# Shaping a minibinder against an alkylhydroperoxidase family enzyme

A lysine on a surface loop marks one edge of this site, with the binder's backbone curling around it. It belongs to the target, a CxxC-containing alkylhydroperoxidase family enzyme from Sphingomonadaceae. All structures and binding outcomes here are computed predictions, and none has been measured.

Target sequence: MRLNEPRVQPVTDEELNEEQKSILDGFNEIARNLKLFRTILKYPNAFKALTAWGNYIQSKKNDLQGRKKEIVVLRTSWNTKAAYEWSHHSRIGLHAGLTADEIEAIKKDPDAHDWDPSERVLIKAVDDLYADDFVTNETWSEMTQHYSEKEMMDIVMTCGHYTQISRICNSFGIGLDEGAPRDEDLVKLA

Starting 63-residue minibinder: MDKKRYKKLKKKLKKLKEEKERYDKADEDDEDVNWFPAQYIPVEIETTEDMIKEMEEEDKEQQ

Structure prediction before any mutation:
């Protein structure tokens, strides 16, 4: 790991002010204790904005759902070396219908695994965005064979959301949550 | 077996399953729903079930 400890310490229960307590009351016990949340909550206006957008990304209104969403999230996490994000989404991905073998395959060349064509192109789109912040014309054309305009917009926006989260987690040195899995490949890189 | 901890885990599991059902049934247009926690609930259910199962197996071994 590139950092020995967080650059930005998460707020503890003892440190919370009344505004921060009120904000946390809107979340369940799991979300209240996420180090990601406890770090950003130090500045409530930023926290509110981030979680409002994150609420859309997690809602049923996002047409990217289930295993396809988790493929996008996990590939983004892998490309950006985001151990925190991978830690949670490797388990969420299993519950979304990815197998352990498929999760490991997300670390590899999309052509090295027998992905469904609609899923392989998701990985290619994430890679395009990582390399150049631009889904190439070839990748976009292939996406139109599988996805509507709205779905393609949601794919790009979901990738963008998790890229922002990756920058936050990596640059602030946000440690893994207690009990969350450690990915040995990412721990070495991060 | 720690009966207080076991009872707390069983209560937690019931609450998690009720919460999951509410999210599963919620209308996509319901602007009052906070969707952000929903992604974590299935993992927490599995974790809680595993802890309960472990306690039950330990109790059987002591009998």
């Amino acid at each position: 790991m590139r950092l020995n400890e967080p650059r930005v310490q998460p707020v503890t229960d003892e440190e919370l002010n009344e505004e921060q307590k009120s904000i946390l009351d809107g979340f369940n016990e799991i979300a209240r204790n996420l180090k990601l949340f406890r770090t950003i909550l130090k500045y409530p206006n930023a926290f509110k904005a981030l979680t409002a957008w994150g609420n859309y990304i997690q809602s049923k209104k996002n047409d990217l759902q289930g295993r396809k969403k988790e493929i996008v999230v996990l590939r983004t996490s892998w490309n950006t070396k985001a151990a925190y994000e991978w830690s949670h989404h490797s388990r969420i991905g299993l519950h979304a219908g990815l197998t352990a073998d498929e999760i490991e395959a997300i670390k590899k060349d999309p052509d090295a695994h027998d992905w469904d064509p609609s899923e392989r192109v998701l990985i290619k789109a994430v890679d395009d965005l990582y390399a150049d912040d631009f889904v190439t014309n070839e990748t976009w054309s292939e996406m139109t064979q599988h996805y509507s305009e709205k779905e393609m917009m949601d794919i790009v926006m979901t990738c963008g959301h998790y890229t922002q989260i990756s920058r936050i987690c990596n640059s602030f040195g946000i440690g893994l949550d207690e009990g969350a899995p450690r990915d040995e490949d990412l721990v070495k890189l991060a | 077996m720690d009966k207080k901890r076991y009872k707390k885990l069983k209560k937690k599991l019931k609450k998690l399953k009720e919460e999951k059902e509410r999210y599963d049934k919620a209308d996509e247009d319901d602007e009052d729903v906070n969707w952000f926690p929903a992604q974590y609930i299935p993992v927490e259910i599995e974790t809680t079930e595993d802890m309960i199962k472990e306690m039950e197996e330990e109790d059987k071994e002591q009998q």

That lysine is the target's Lys60. The binder meets the site with two helices and the loop between them. Each trial makes substitutions in the current lead, the best design so far, and is compared with it.

## Glu28Pro

The binder's Glu28 lies in the loop against the target's Lys60 and Lys61. What happens when proline replaces it? The calculation is indifferent, and the starting design stays. Proline keeps only the Lys60 contact, suggesting that an acid here adds little despite the nearby positive charges.

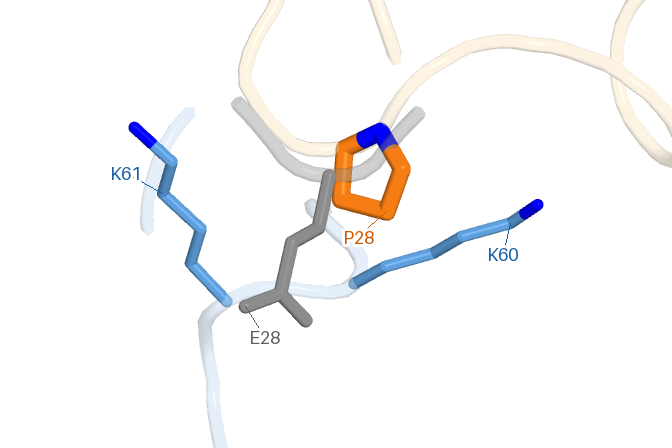
Glu28Pro beside the target's Lys60 and Lys61, with the old side chain gray, the new one orange and target residues blue. The close-ups each come from a single predicted structure, whose polar contacts are dashed; the text counts only contacts that most of the models share.

## Gln39Arg/Glu44Ile

In the binder's second helix, Gln39 rests on the target's Gln58 and Ile92, and Glu44 on its Ile30. How do arginine and isoleucine fare in their places? The pair is strongly disfavored by the calculation and is dropped. No reliable bound arrangement emerges, so the contacts cannot say which substitution is responsible.

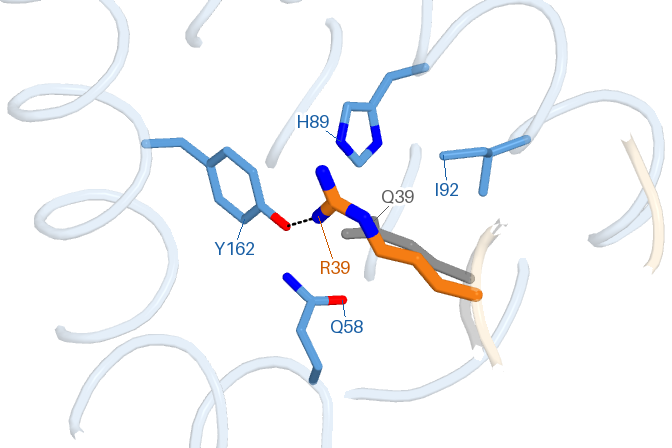
Gln39Arg with the target's Gln58, His89, Ile92 and Tyr162.

## Leu16Ile

Leu16, in the binder's first helix, only grazes the target's Ile30. Does its isomer do any differently? The calculation finds little to choose between them, and leucine stays. Isoleucine makes no lasting target contact, and hydrogen bonds come and go elsewhere. There was probably little here to lose.

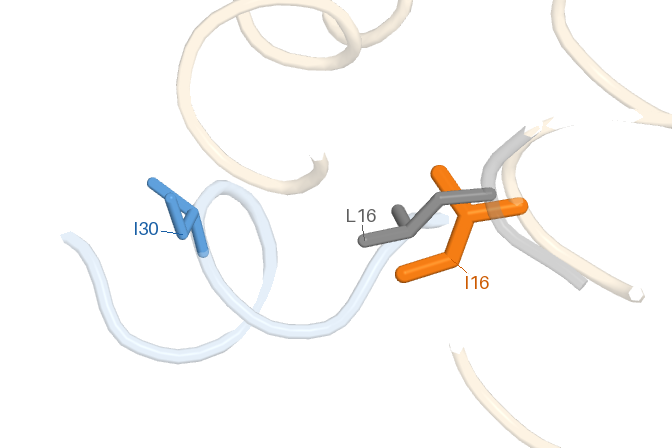
Leu16Ile near the target's Ile30.

## Trp35Arg/Phe36Trp

The binder's loop lays Trp35 across the target's Asn55, Gln58, Ser59 and Lys60, and Phe36 against its Phe37 and Gly54. What follows from arginine at the first position and tryptophan at the second?

The pair is neither favored nor disfavored, and is not kept. Trp36 reaches further, to target residues including Leu50, His161 and Ile165, while Arg35 gives up Ser59 and Lys60. Both retain backbone hydrogen bonds to Asn55, but those from binder residues 23, 24 and 26 to Lys60 disappear. Gains and losses may cancel.

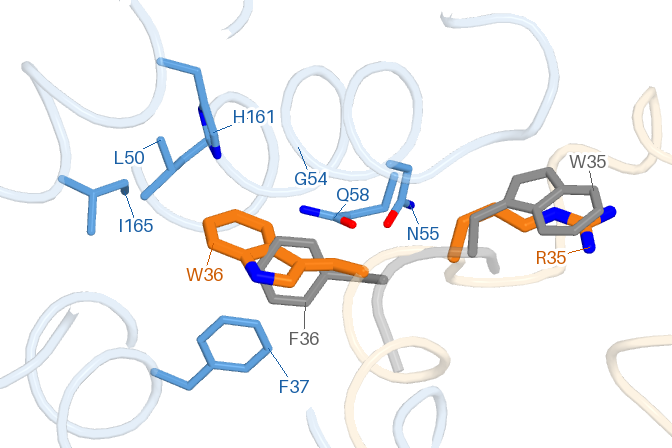
Trp35Arg/Phe36Trp among the target's Phe37, Leu50, Gly54, Asn55, Gln58, His161 and Ile165.

## Leu16Phe

Would an aromatic ring matter where the binder's Leu16 just brushes the target's Ile30? The prediction hardly moves, so the current lead stands. Phenylalanine does settle on Ile30, but the binder's Phe36 loses its backbone hydrogen bond to the target's Asn55. Position 16 appears tolerant of different hydrophobic shapes.

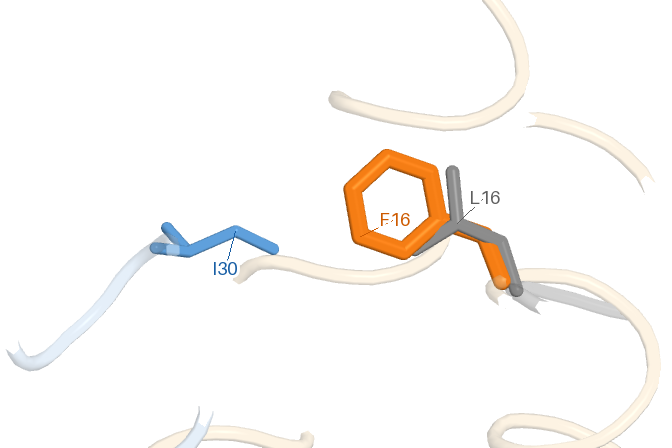
Leu16Phe beside the target's Ile30.

## Glu44Arg

The binder's Glu44 leans on the target's Ile30. What does reversing its charge do? Arginine is disfavored by the calculation and set aside. The complex cannot be modelled with confidence, so any reason is tentative, but a long, positive side chain may fit poorly beside this hydrophobic residue.

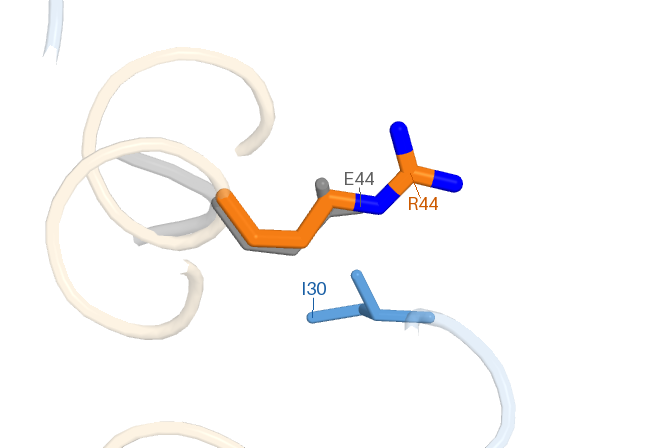
Glu44Arg near the target's Ile30.

## Val43Met

Val43, in the binder's second helix, touches the target's Arg91, Ile92 and His95. How does a longer, flexible methionine compare? It comes out about level, and valine remains. Met43 holds on to Arg91 and Ile92 and adds a backbone hydrogen bond to Arg91, but leaves His95. The extra length seems only to exchange contacts.

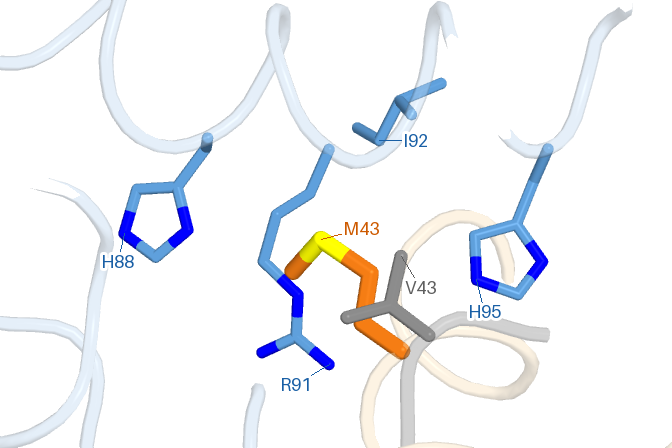
Val43Met with the target's His88, Arg91, Ile92 and His95.

## Pro42Tyr

Next door, the binder's Pro42 sits against the target's His95. What if tyrosine faces that histidine instead? The calculation disfavors it, and proline stays. With no dependable model of the complex, we can only suspect that the ring is too bulky or that proline helps shape this part of the helix.

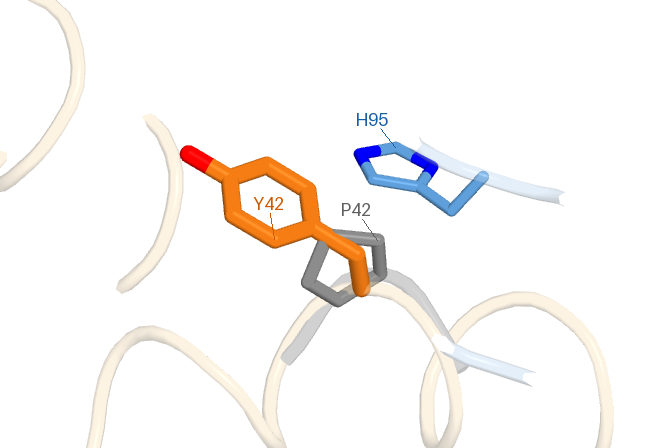
Pro42Tyr near the target's His95.

## Tyr40Val

The binder's Tyr40 spans the target's Ile30, Leu34, His88 and Ile92. How does this largely hydrophobic patch respond to valine? The substitution is disfavored by the calculation and goes no further. Its binding arrangement is uncertain, but a short, branched side chain plausibly cannot bridge the patch as a ring does.

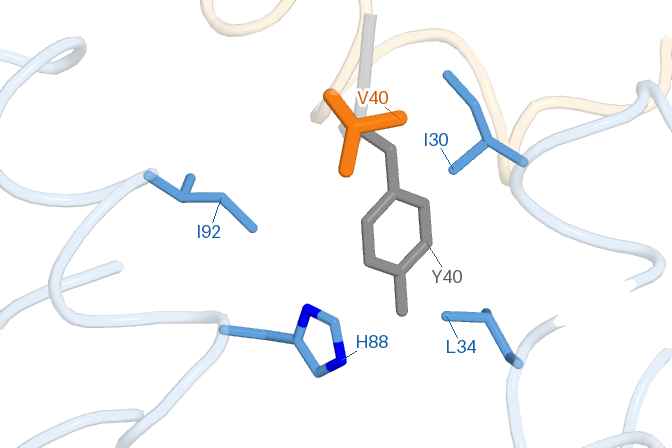
Tyr40Val with the target's Ile30, Leu34, His88 and Ile92.

## Glu19Ile/Glu46Tyr

The binder's Glu19, in the first helix, hydrogen-bonds to the target's Asn28, while Glu46, in the second, bonds to its His95. What comes of exchanging these acids for isoleucine and tyrosine?

The calculation shows no real preference, and both glutamates stay. Ile19 has no consistent partner, and Tyr46 moves to the target's Leu94. Either the hydrogen bonds are dispensable in this design or new packing, including the binder's Phe36 on the target's His161, compensates.

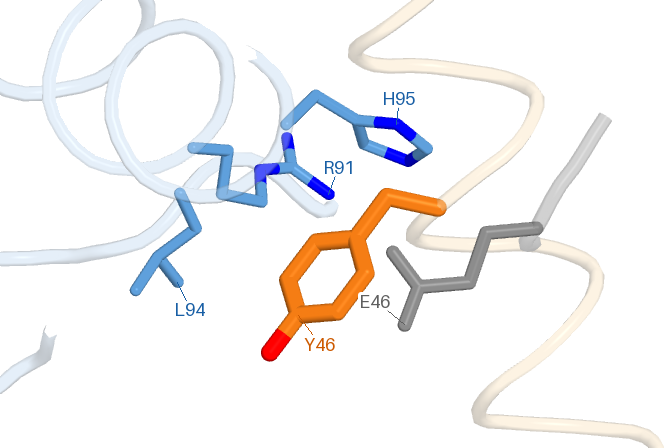
Glu46Tyr with the target's Arg91, Leu94 and His95.

## Tyr40His

What about histidine in place of the binder's Tyr40, over the target's Ile30, Leu34, His88 and Ile92? The result is essentially a tie, leaving the current lead unchanged. His40 keeps all those neighbors except Ile92. Taken with valine, this suggests that a flat ring matters more than tyrosine's full length or hydroxyl.

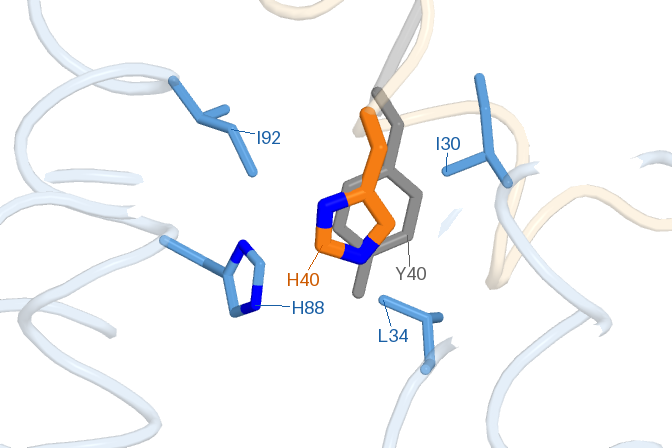
Tyr40His with the target's Ile30, Leu34, His88 and Ile92.

## Glu44Gln

The binder's Glu44 still rests on the target's Ile30. What does swapping its acid for an amide do? Glutamine is favored by the calculation, and this design becomes the current lead.

Gln44 keeps the Ile30 contact and adds a hydrogen bond to the target's Asn28, while the binder's Lys12 now reaches Ile30 too. An amide can donate hydrogen bonds as well as accept them, and is cheaper to bury than a charge, which may explain its advantage over both glutamate and arginine.

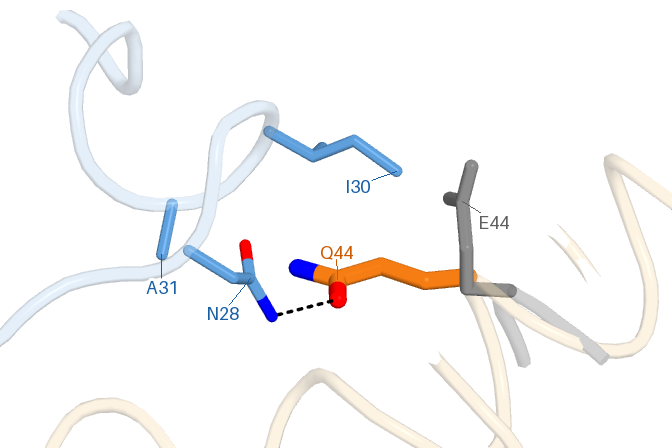
Glu44Gln with the target's Asn28, Ile30 and Ala31.

## Pro37Met

In the current lead, the binder's Pro37 ends the loop against the target's Phe27 and Phe37. How does methionine do between those rings? It is heavily disfavored by the calculation and discarded. No trustworthy complex is predicted. Proline's compact ring may both fit the space and fix the turn into the second helix.

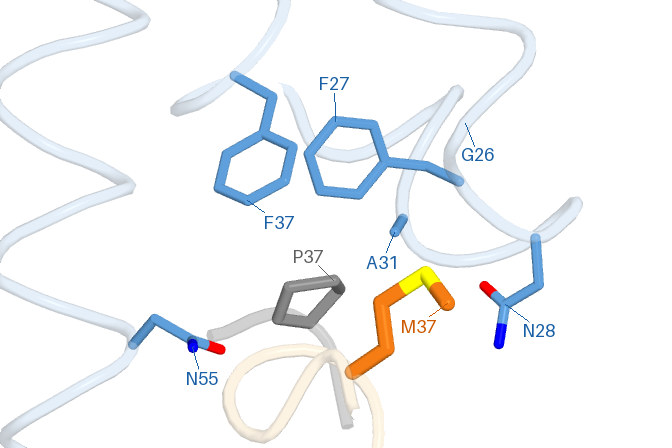
Pro37Met with the target's Gly26, Phe27, Asn28, Ala31, Phe37 and Asn55.

## Lys12Leu/Tyr40His

Lys12, in the binder's first helix, touches the target's Ile30, and Tyr40 now contacts its Leu34, Phe37, His88 and Ile92. What do leucine and histidine do together? The calculation favors the pair, and both join Gln44 in the current lead.

Leu12 lies against the target's Glu29 and Ile30, while His40 keeps Leu34 and His88. Leucine is a natural partner for isoleucine, and histidine alone made little difference earlier. That hints at Leu12, but the earlier design lacked Gln44 and leucine is never tried alone, so the credit stays shared.

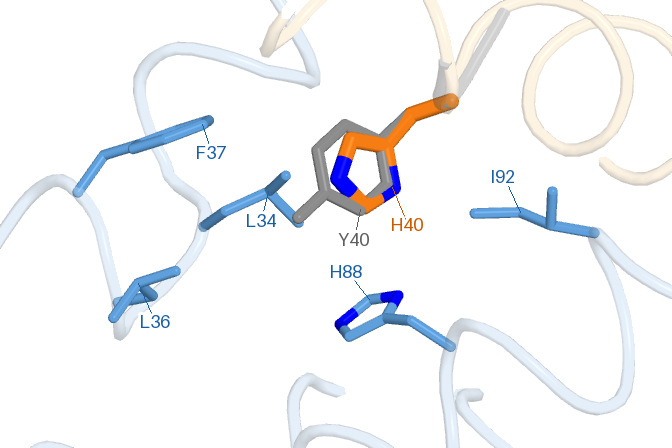
Tyr40His with the target's Leu34, Leu36, Phe37, His88 and Ile92.

## Asn34His/Glu46Met

The binder's loop residue Asn34 skims the target's Gly26, Phe27 and Asn55. Its Glu46 now forms a salt bridge with the target's Arg91 as well as bonding to His95. Where do histidine and methionine take the design?

This pair is sharply disfavored by the calculation, and neither is kept. His34 rests on Gly26 and Phe27, but Met46 finds no stable partner, and the binder's Thr47 loses its hydrogen bond to Arg91. Losing that polar network is a plausible cause. However, Glu46 was replaced without penalty in an earlier pair, before the salt bridge appeared, and His34 could also be responsible.

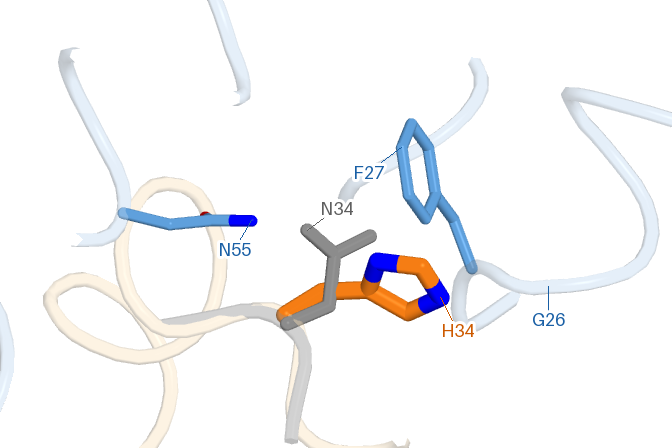
Asn34His with the target's Gly26, Phe27 and Asn55.

## Pro37Met with Leu12 and His40

The binder's Pro37 still meets the target's Phe27 and Phe37. What does methionine do in this updated setting? Once more the calculation strongly disfavors it, and proline is retained.

Met37 touches the target's Phe27 and Ala31 but leaves Phe37. The binder's Gln39 also loses a hydrogen bond to the target's His89, and His40 slips off its His88. These shifts fit the idea that proline positions the helix that follows.

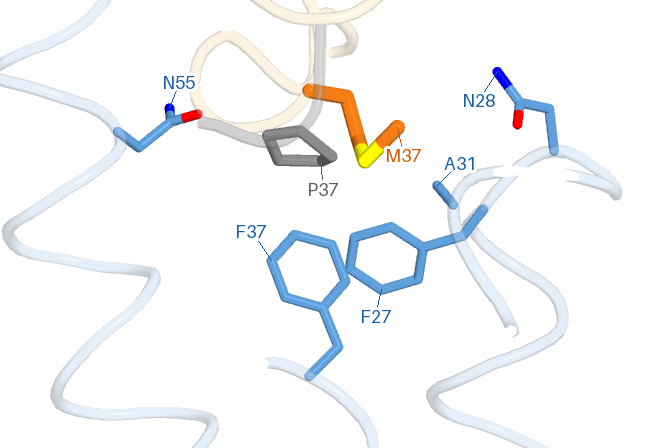
Pro37Met with the target's Phe27, Asn28, Ala31, Phe37 and Asn55.

## Tyr23Val/Gln39Pro

Tyr23, in the binder's first helix, bonds through its backbone to the target's Lys60. Gln39 touches the target's Gln58 and Ile92 and hydrogen-bonds to Gln58, His89 and Tyr162. What is the effect of valine and proline here? Together they are favored by the calculation, and both are carried forward.

Val23 preserves the backbone bond, while Pro39 keeps the packing but gives up glutamine's hydrogen bonds. The contacts do not explain the gain. Proline may steady the start of the second helix, though neither substitution is tested separately.

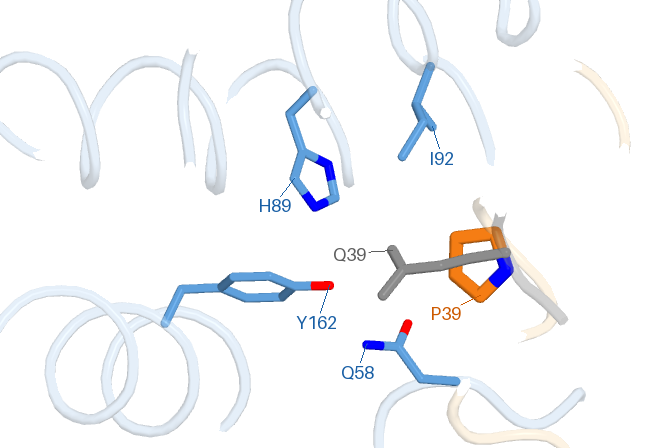
Gln39Pro with the target's Gln58, His89, Ile92 and Tyr162.

## What this target wants from a binder

The best design overall carries Lys12Leu/Tyr23Val/Gln39Pro/Tyr40His/Glu44Gln. It is strongly favored over the start by the calculation, and its interface is predicted with confidence.

Final sequence: MDKKRYKKLKKLLKKLKEEKERVDKADEDDEDVNWFPAPHIPVQIETTEDMIKEMEEEDKEQQ

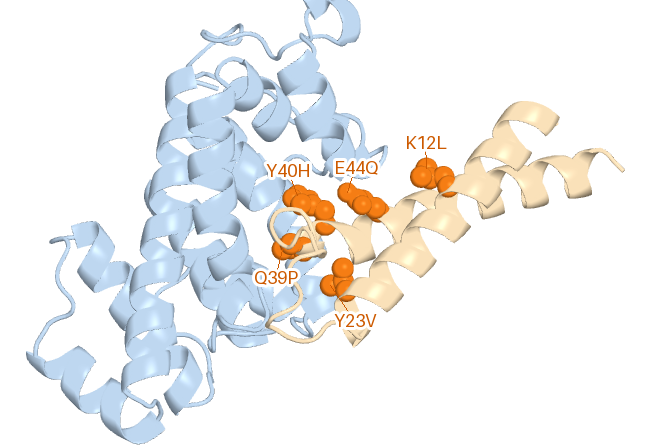
The final complex, with the target pale blue, the binder pale orange and side chains that differ from the start as orange spheres.

The predictions favor a binder whose loop lies closely along the target. The backbones of binder residues 23, 24 and 26 hold the target's Lys60, and those of Trp35 and Phe36 hold its Asn55. Hydrophobic rings at binder positions 36 and 37 cover the target's Phe27 and Phe37, with proline clearly preferred to methionine at 37.

In the binder's second helix, they favor a ring at 40, proline at 42 and a neutral amide at 44, where it reaches the target's Asn28 and Ile30. Glu46 and Thr47 supply polar partners for the target's Arg91. Leu12 with His40, and Val23 with Pro39, are supported as pairs, while binder positions 16, 28 and 43 tolerate the alternatives tried.

The calculation argues against methionine at 37, valine at 40, tyrosine at 42 and arginine at 44, and against the pairs Gln39Arg/Glu44Ile and Asn34His/Glu46Met. Added bulk alone earns nothing in these trials. The predictions lean toward compact side chains that preserve the loop's shape, with hydrogen-bonding groups placed where the target offers a partner.